Interviewer: The target is a LytTR family transcriptional regulator from Paenibacillus: MVVSIIGENGLVLVKIQDIHFIECDKRKKNVLFHTSNESYHFKGTLSYWIDVLNQQGFKFKLCDRTAAVNMDNITFLDPVFSRACFEDNVGPDTKWCNMSRPKYEAIIEQFNLQNRQIQPGFN

The starting nanobody, numbered sequentially along its chain, is: EVQLVESGGGLVQTGGSLRLSCTASGSISSFTRMGWYRQVPGTQYELVAGITSSGQARYEDSVKGRFTISRDNAKNTLYLQMNSLKPEDTGMYYCAGTYRNSHRASWGQGTQVTVSS

The predicted pose of the binder on its target:
């Protein structure tokens, strides 16, 4: 799905499926939308954008006091550093979504339960 | 912009030891996450060992018990002690670190480790 939204420098076309996480931008009083290579500033609050995006069928979940992650885009959860990436291979260009430890634990538990639901009735 | 420089690589026989060092141009106490990656050119990068600012360390399974990561904030240096080296440990080793609120790591240019049979 492609969404056209007003950015800091005018109208920007953003595919929401390419947004891996969003976070508060304290300096600009905006929300940053993060793709693999770019970030875009949008007016509004974190809670407003989580609600709007999830009403459209996306699965953004709070992962820190100031950030929310797109659950469908996570490819790897790093247990040492409590963070997510969104690409198949880790490398120098990897963009990480950092998480609080409690939020990381909640997210990995949800991810594990979804995998266990593939084989119901034998537990 | 903090620069990371690795040293201590070289040629060593199977069963030998090496100690890698990573020195930062700025204070390493500002990094919330530091680690060592390795790569044979043309393959994927592999996280070998990582350490948090609180001192929590994690190791890739194939090096656990043989490698020890540590950091010395006073000397502004991250270390990787590598013991009982095997030919499959051969590769370019990179130091990497991230600051709080950074989404990308700073990486060094690497130091070569070659383990002969």
């Amino acid at each position: 799905m492609v969404v056209s939204i007003i950015g800091e420098n005018g109208l920007v076309l953003v595919k929401i499926q390419d947004i891996h996480f969003i976070e508060c931008d304290k300096r600009k009083k905006n929300v940053l939308f993060h793709t693999s290579n770019e970030s875009y500033h949008f007016k509004g609050t974190l809670s407003y954008w989580i609600d709007v995006l999830n009403q459209q069928g996306f699965k953004f979940k709070l992962c820190d006091r100031t950030a929310a992650v797109n659950m469908d885009n996570i490819t790897f959860l790093d247990p040492v550093f409590s963070r997510a990436c969104f690409e198949d291979n880790v490398g120098p260009d990897t963009k990480w979504c950092n998480m609080s430890r409690p939020k990381y634990e909640a997210i990995i538990e949800q991810f594990n339960l979804q995998n266990r639901q593939i084989q119901p009735g034998f537990n | 912009e903090v620069q990371l420089v690795e040293s201590g690589g070289g040629l060593v026989q199977t069963g030998g030891s090496l100690r890698l060092s990573c020195t930062a141009s700025g204070s390493i106490s500002s990094f919330t996450r530091m680690g060592w990656y390795r790569q044979v050119p043309g393959t994927q990068y592999e996280l070998v060992a990582g350490i948090t600012s609180s001192g929590q360390a994690r190791y890739e399974d194939s090096v656990k018990g043989r490698f020890t990561i540590s950091r010395d904030n006073a000397k502004n240096t991250l270390y990787l002690q590598m013991n009982s080296l095997k030919p499959e440990d051969t590769g370019m080793y990179y130091c990497a670190g991230t600051y709080r609120n950074s989404h990308r790591a700073s990486w060094g240019q690497g130091t070569q480790v070659t383990v002969s049979s």

Designer: Every structure and binding outcome here is computed rather than measured.

Interviewer: Which way does S102Y, in the binder's CDR3, shift predicted affinity?

Designer: Downward. The backbone of Ser102 hydrogen-bonds to the target's Asn98, whereas tyrosine only grazes that residue. The bulky ring may keep the loop from settling close enough. The starting sequence remains the working design.

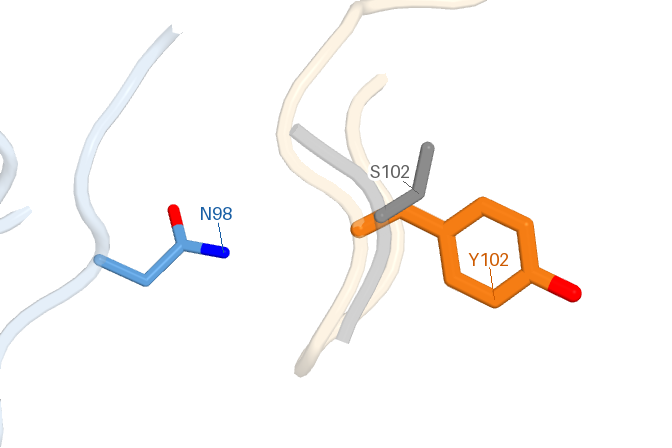
S102Y beside the target's Asn98, with the old side chain gray, the new one orange and the target blue. Dashes in these pictures mark polar contacts in a single prediction; the description keeps to bonds found in a majority of the models.

Interviewer: How does a design with R58F in CDR2 and N101G and R104M in CDR3 fare?

Designer: Far worse in the prediction, with no reliable binding position. In the working design, Arg58 rests against the target's Val80, Asn101 brushes its Asn98, and Arg104 hydrogen-bonds to the backbone of its Ser36 and Asp93. Methionine cannot make those bonds and glycine may loosen the loop, but the effects cannot be separated.

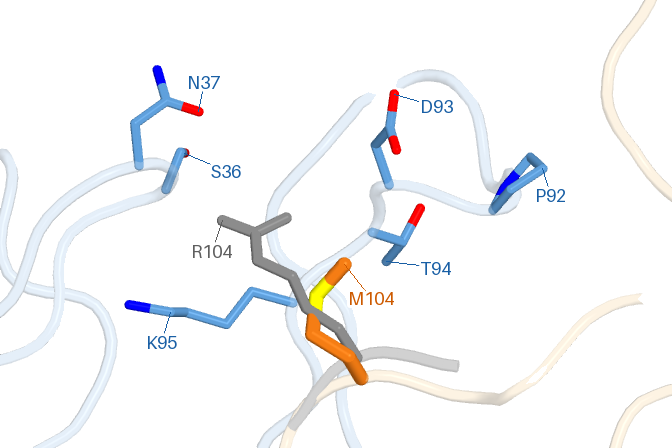
R104M with the target's Ser36, Asp93 and Lys95.

Interviewer: Do T32D and R33Q in CDR1, together with R104T, make a weaker binder?

Designer: Yes, it is predicted to be weaker. Neither residue at 32 touches the target steadily, and Gln33 preserves arginine's contact and backbone hydrogen bond with the target's Phe81. The clearest loss is at 104, where threonine gives up the hydrogen bonds and scarcely reaches the target's Lys95. The binder's Leu47 gains contact with the target's Phe122, but the design is set aside.

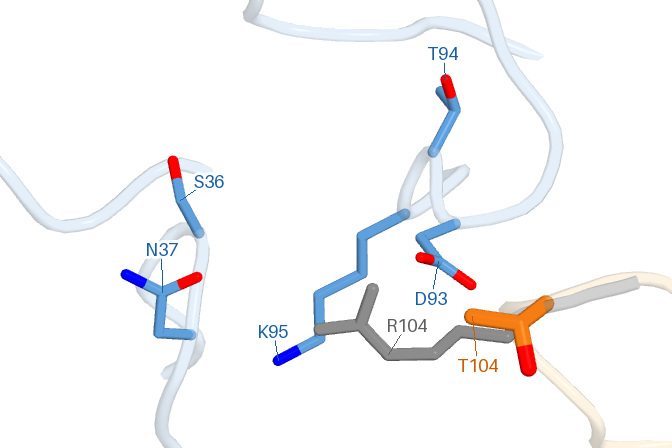
R104T with the target's Ser36, Asp93 and Lys95.

Interviewer: Where does affinity go with M34I in CDR1, T52S in CDR2 and R104H?

Designer: It likely rises, and this becomes the working design. His104 loses arginine's hydrogen bonds but still lies against the target's Lys95. Being mostly neutral, it may ease the repulsion between two positive side chains. Residue 34 still skims the target's Phe81, Ser52 loses a faint touch on its Val80, and the binder's Leu47 gains contact with its Phe122. No single substitution can take the credit.

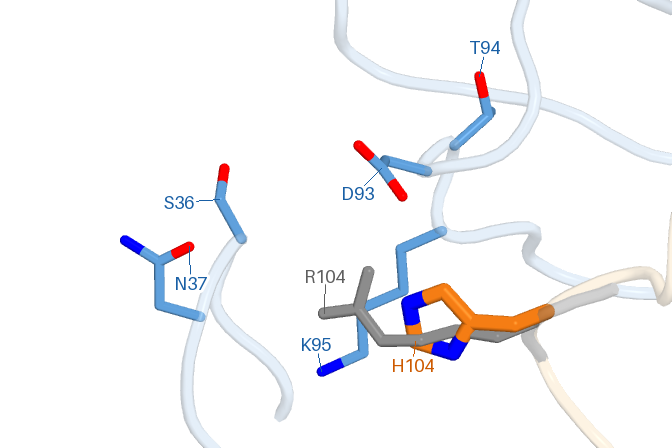
R104H with the target's Ser36, Asp93 and Lys95.

Interviewer: How do I34L, Y59F in CDR2 and S102D compare with that?

Designer: They fare better in the model, and all are carried forward. The contacts do not explain why. Leu34 still only brushes the target's Phe81, residue 59 has no steady target contact, and Asp102 keeps the backbone hydrogen bond to the target's Asn98.

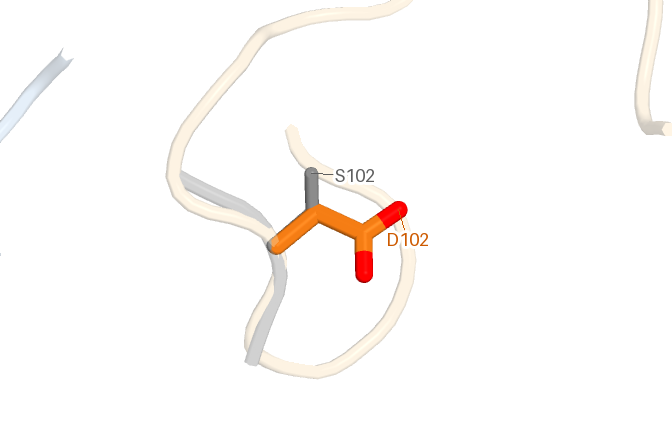
S102D, with no target residue close enough to be drawn.

Interviewer: Does R33Q alone weaken binding?

Designer: Yes, binding is expected to weaken, so arginine stays. Arg33 now hydrogen-bonds to the backbone of the target's Phe81 and Met99 while lying against its Phe81 and Asn98. Glutamine still touches Phe81 but bonds to the target's Arg83 and Asn98 instead, and the binder's Asp102 loses its bond to Asn98. Arginine's reach and hydrogen-bond donors seem better suited to this stretch of backbone.

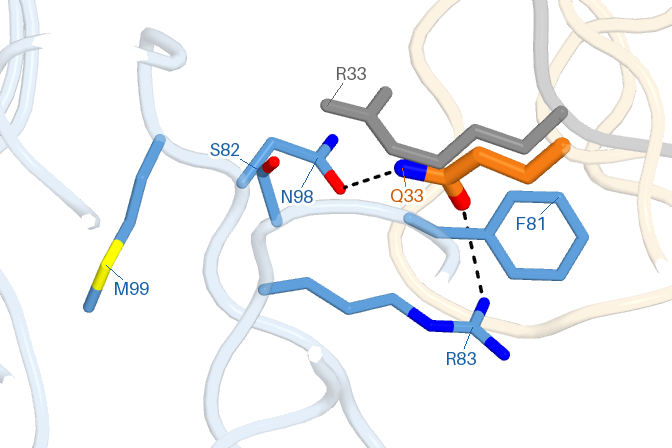
R33Q with the target's Phe81, Arg83, Asn98 and Met99.

Interviewer: Which way do L34M, N101G and H104T move affinity?

Designer: Sharply downward, by prediction. Met34 grazes the target's Phe81 much as leucine does. Gly101 loses light contacts with the target's Lys26 and Asn98, and Thr104 again scarcely reaches its Lys95. The binder's Arg33 also loses its bond to the target's Met99. A looser, less well packed CDR3 is one possible reading.

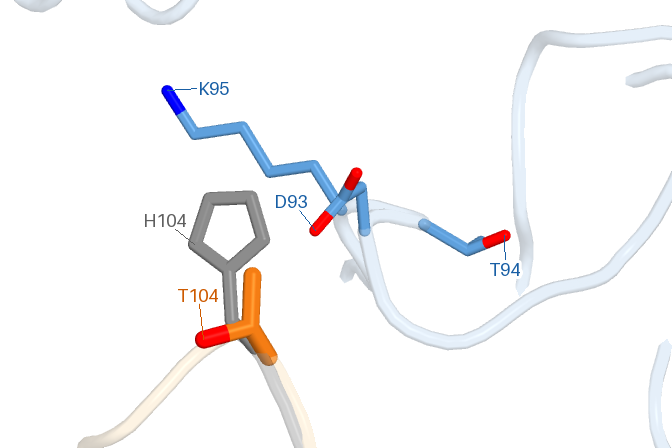
H104T with the target's Asp93, Thr94 and Lys95.

Interviewer: How does the design with G50W and R58K in CDR2 and H103R in CDR3 fare?

Designer: Far worse, and the prediction cannot place it with confidence. Gly50 sits right by the target's Val80 and Phe81, where tryptophan may not fit. His103 rests on the target's Phe21 and hydrogen-bonds to its Glu23 and the backbone of its Trp96, an arrangement that the longer arginine may disrupt. Lys58 keeps a positive charge where arginine lies near the target's Arg101. Any of them could contribute.

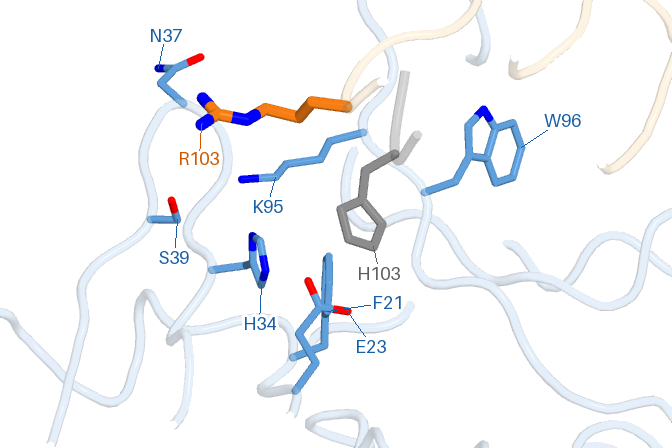
H103R, laid onto the earlier design's pose, with the target's Phe21, Glu23 and Trp96.

Interviewer: Does R58Y make a weaker binder?

Designer: No, it is predicted to be stronger, and it becomes the working design. Tyrosine keeps the contact with the target's Val80 and removes the positive charge beside the target's Arg101. A neutral ring plausibly suits a greasy spot with a basic neighbor. The gain comes even though the binder's Gln44 no longer packs against the target's Asn89.

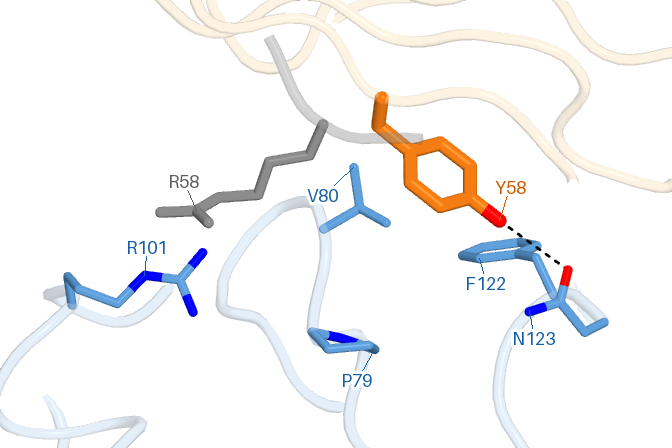
R58Y with the target's Val80, Arg101 and Phe122.

Interviewer: What happens to affinity with R33Q, Y58R and D102S together?

Designer: It likely drops a long way. Gln33 loses the backbone bonds to the target's Phe81 and Met99, bonding to its Arg83 instead. Arg58 brings positive charge back against the target's Arg101, and Ser102 has no steady hold on its Asn98. This agrees with the single substitutions at 33 and 58, though serine's share is unknown.

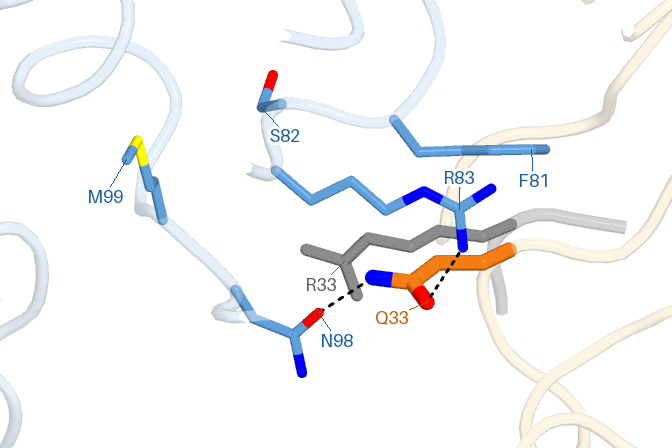
R33Q with the target's Phe81, Arg83 and Met99.

Interviewer: How does L34I compare with the working design?

Designer: It fares worse in the prediction, so leucine stays. Both side chains only skim the target's Phe81, and the binder's Gln44 even regains its packing against the target's Asn89, so the contacts offer no explanation. Isoleucine branches closer to the backbone and may sit differently within the nanobody.

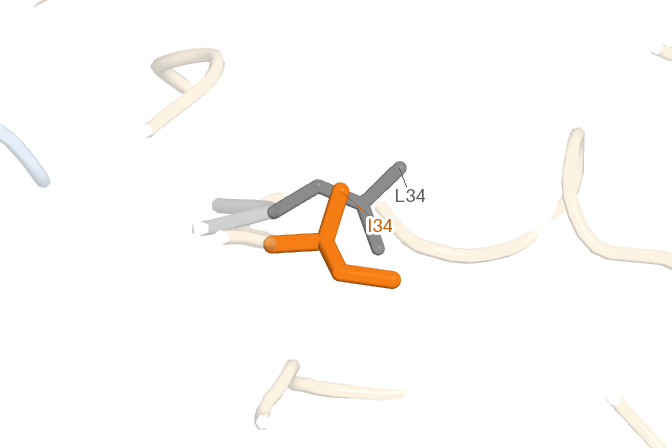
L34I, with no target residue close enough to be drawn.

Interviewer: Do R33M, N101W and H104N weaken binding?

Designer: Yes, greatly, according to the model, which finds no dependable way to dock it. Methionine cannot replace Arg33's hydrogen bonds to the target's backbone. Trp101 adds bulk where asparagine just brushes the target's Asn98, and Asn104 removes the ring that lies against its Lys95. Which matters most is unresolved.

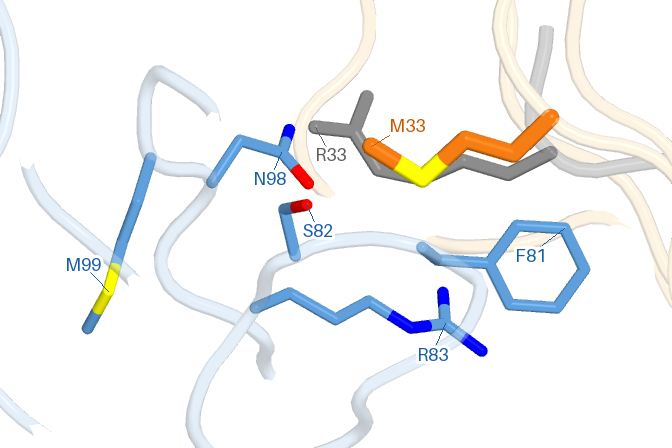
R33M with the target's Phe81, Asn98 and Met99.

Interviewer: In which direction do Y58F, H103R and H104L shift affinity?

Designer: Steeply downward in the prediction, again without a trustworthy placement. Phe58 only removes a hydroxyl from the ring that meets the target's Val80. The other substitutions replace the histidines that engage its Phe21, Glu23, Lys95 and Trp96. Arginine might seem a good partner for Glu23, but histidine's compact shape may matter more. H103R is not isolated here, so that remains an inference.

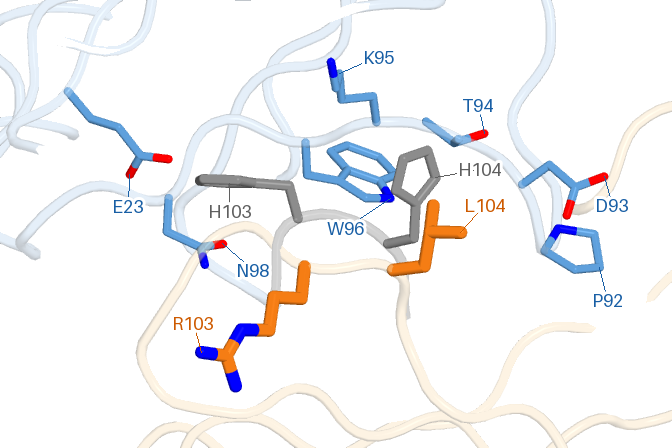
H103R and H104L with the target's Glu23, Lys95 and Trp96.

Interviewer: How does G50L fare by itself?

Designer: It is predicted to fare far worse, with no convincing bound arrangement. Gly50 makes only glancing contact with the target's Phe81, but having no side chain probably leaves room for that ring. Leucine would crowd the space, as tryptophan may in the earlier design.

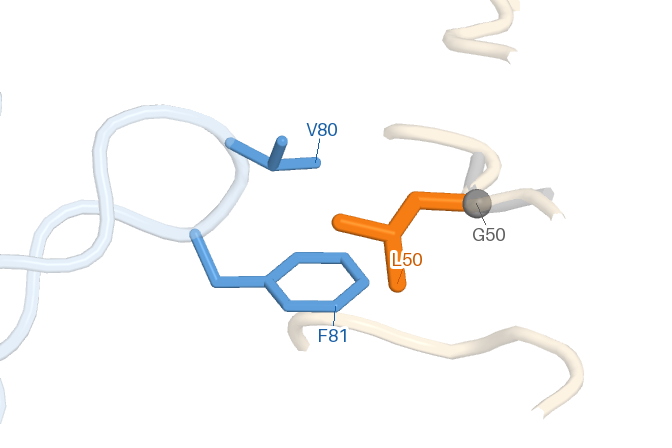
G50L, laid onto the earlier design's pose, with the target's Val80 and Phe81.

Interviewer: Do R33K and G35N in CDR1, with Y58N, give a weaker binder?

Designer: Yes, a much weaker one is expected. Lys33 keeps the charge and touches the target's Phe81 and Arg83, but loses arginine's backbone bonds. Asn35 presses against Phe81, which glycine only grazes, and bonds to Arg83, while the binder's Leu47 loses contact with Phe81. Asn58 still meets the target's Val80, and the binder's Tyr37 and Gln44 gain packing against its Val90 and Asn89. The new contacts apparently do not make up for the disruption around Phe81.

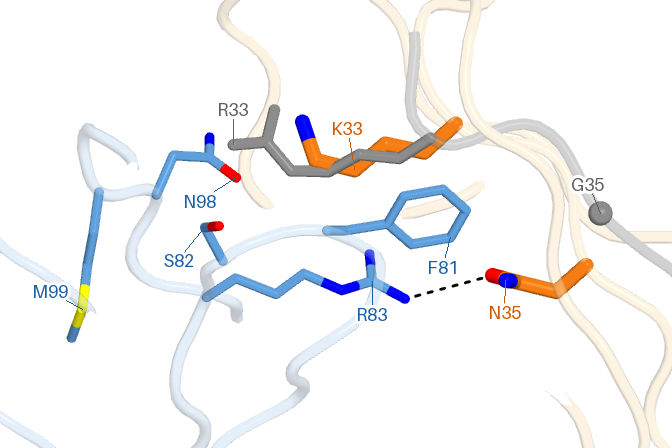
R33K and G35N with the target's Phe81, Arg83 and Met99.

Interviewer: Where do I51V and Y58L in CDR2, with N101Y, take affinity?

Designer: Far lower, by prediction, and the contacts say little about why. Val51 skims the target's Phe81 as isoleucine does, and Leu58 still meets its Val80. Tyr101 brushes the target's Lys26 instead of its Asn98. The binder's Thr98 even gains a bond to the target's Arg83, and its Gln44 packs against the target's Asn89 again. The working design stands.

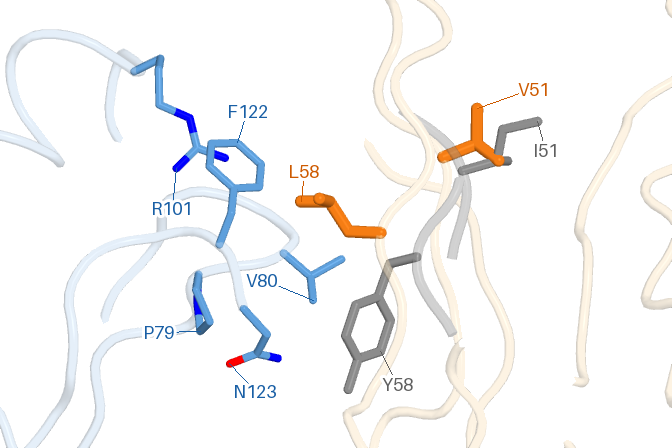
Y58L and I51V with the target's Val80, Arg101 and Phe122.

Interviewer: Which design is best overall?

Designer: The one carrying M34L, T52S, R58Y, Y59F, S102D and R104H. It is predicted to bind far better than the start, with a confidently modelled interface: EVQLVESGGGLVQTGGSLRLSCTASGSISSFTRLGWYRQVPGTQYELVAGISSSGQAYFEDSVKGRFTISRDNAKNTLYLQMNSLKPEDTGMYYCAGTYRNDHHASWGQGTQVTVSS

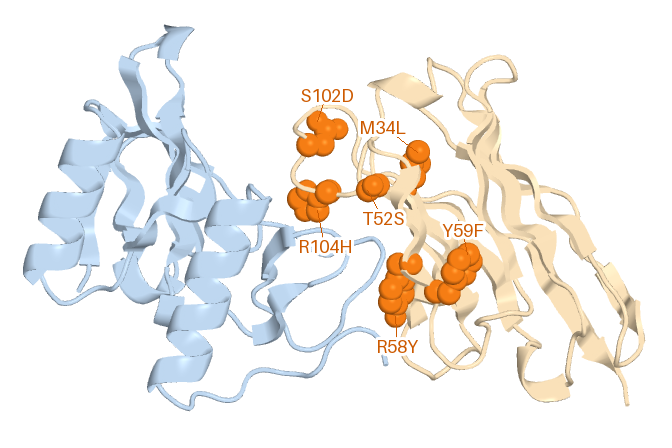
The final complex, with the target pale blue, the binder pale orange and side chains that differ from the start as orange spheres.

Interviewer: What does this target want from a binder?

Designer: The predictions favor arginine at binder position 33, reaching the backbone of the target's Phe81 and Met99, and a neutral tyrosine at 58, against its Val80 and near its Arg101. They favor glycine at 50 and leucine over isoleucine at 34.

In CDR3, the favored design has a small residue at 102 whose backbone bonds to the target's Asn98, His103 engaging its Phe21, Glu23 and Trp96, and His104 against its Lys95. The evidence for both histidines comes only from combined substitutions.

The framework also carries the interface, though it is never varied. The binder's Leu47 meets the target's Val80, Phe81 and Phe122, its Tyr45 and Trp107 cover the target's Gly91 and Pro92, and its Tyr37 and Gln44 bond to the target's Arg83 and Asn89, respectively.

The predictions argue against bulk at binder positions 50 and 102, replacing Arg33, and positive charge beside the target's Arg101 or, less certainly, its Lys95.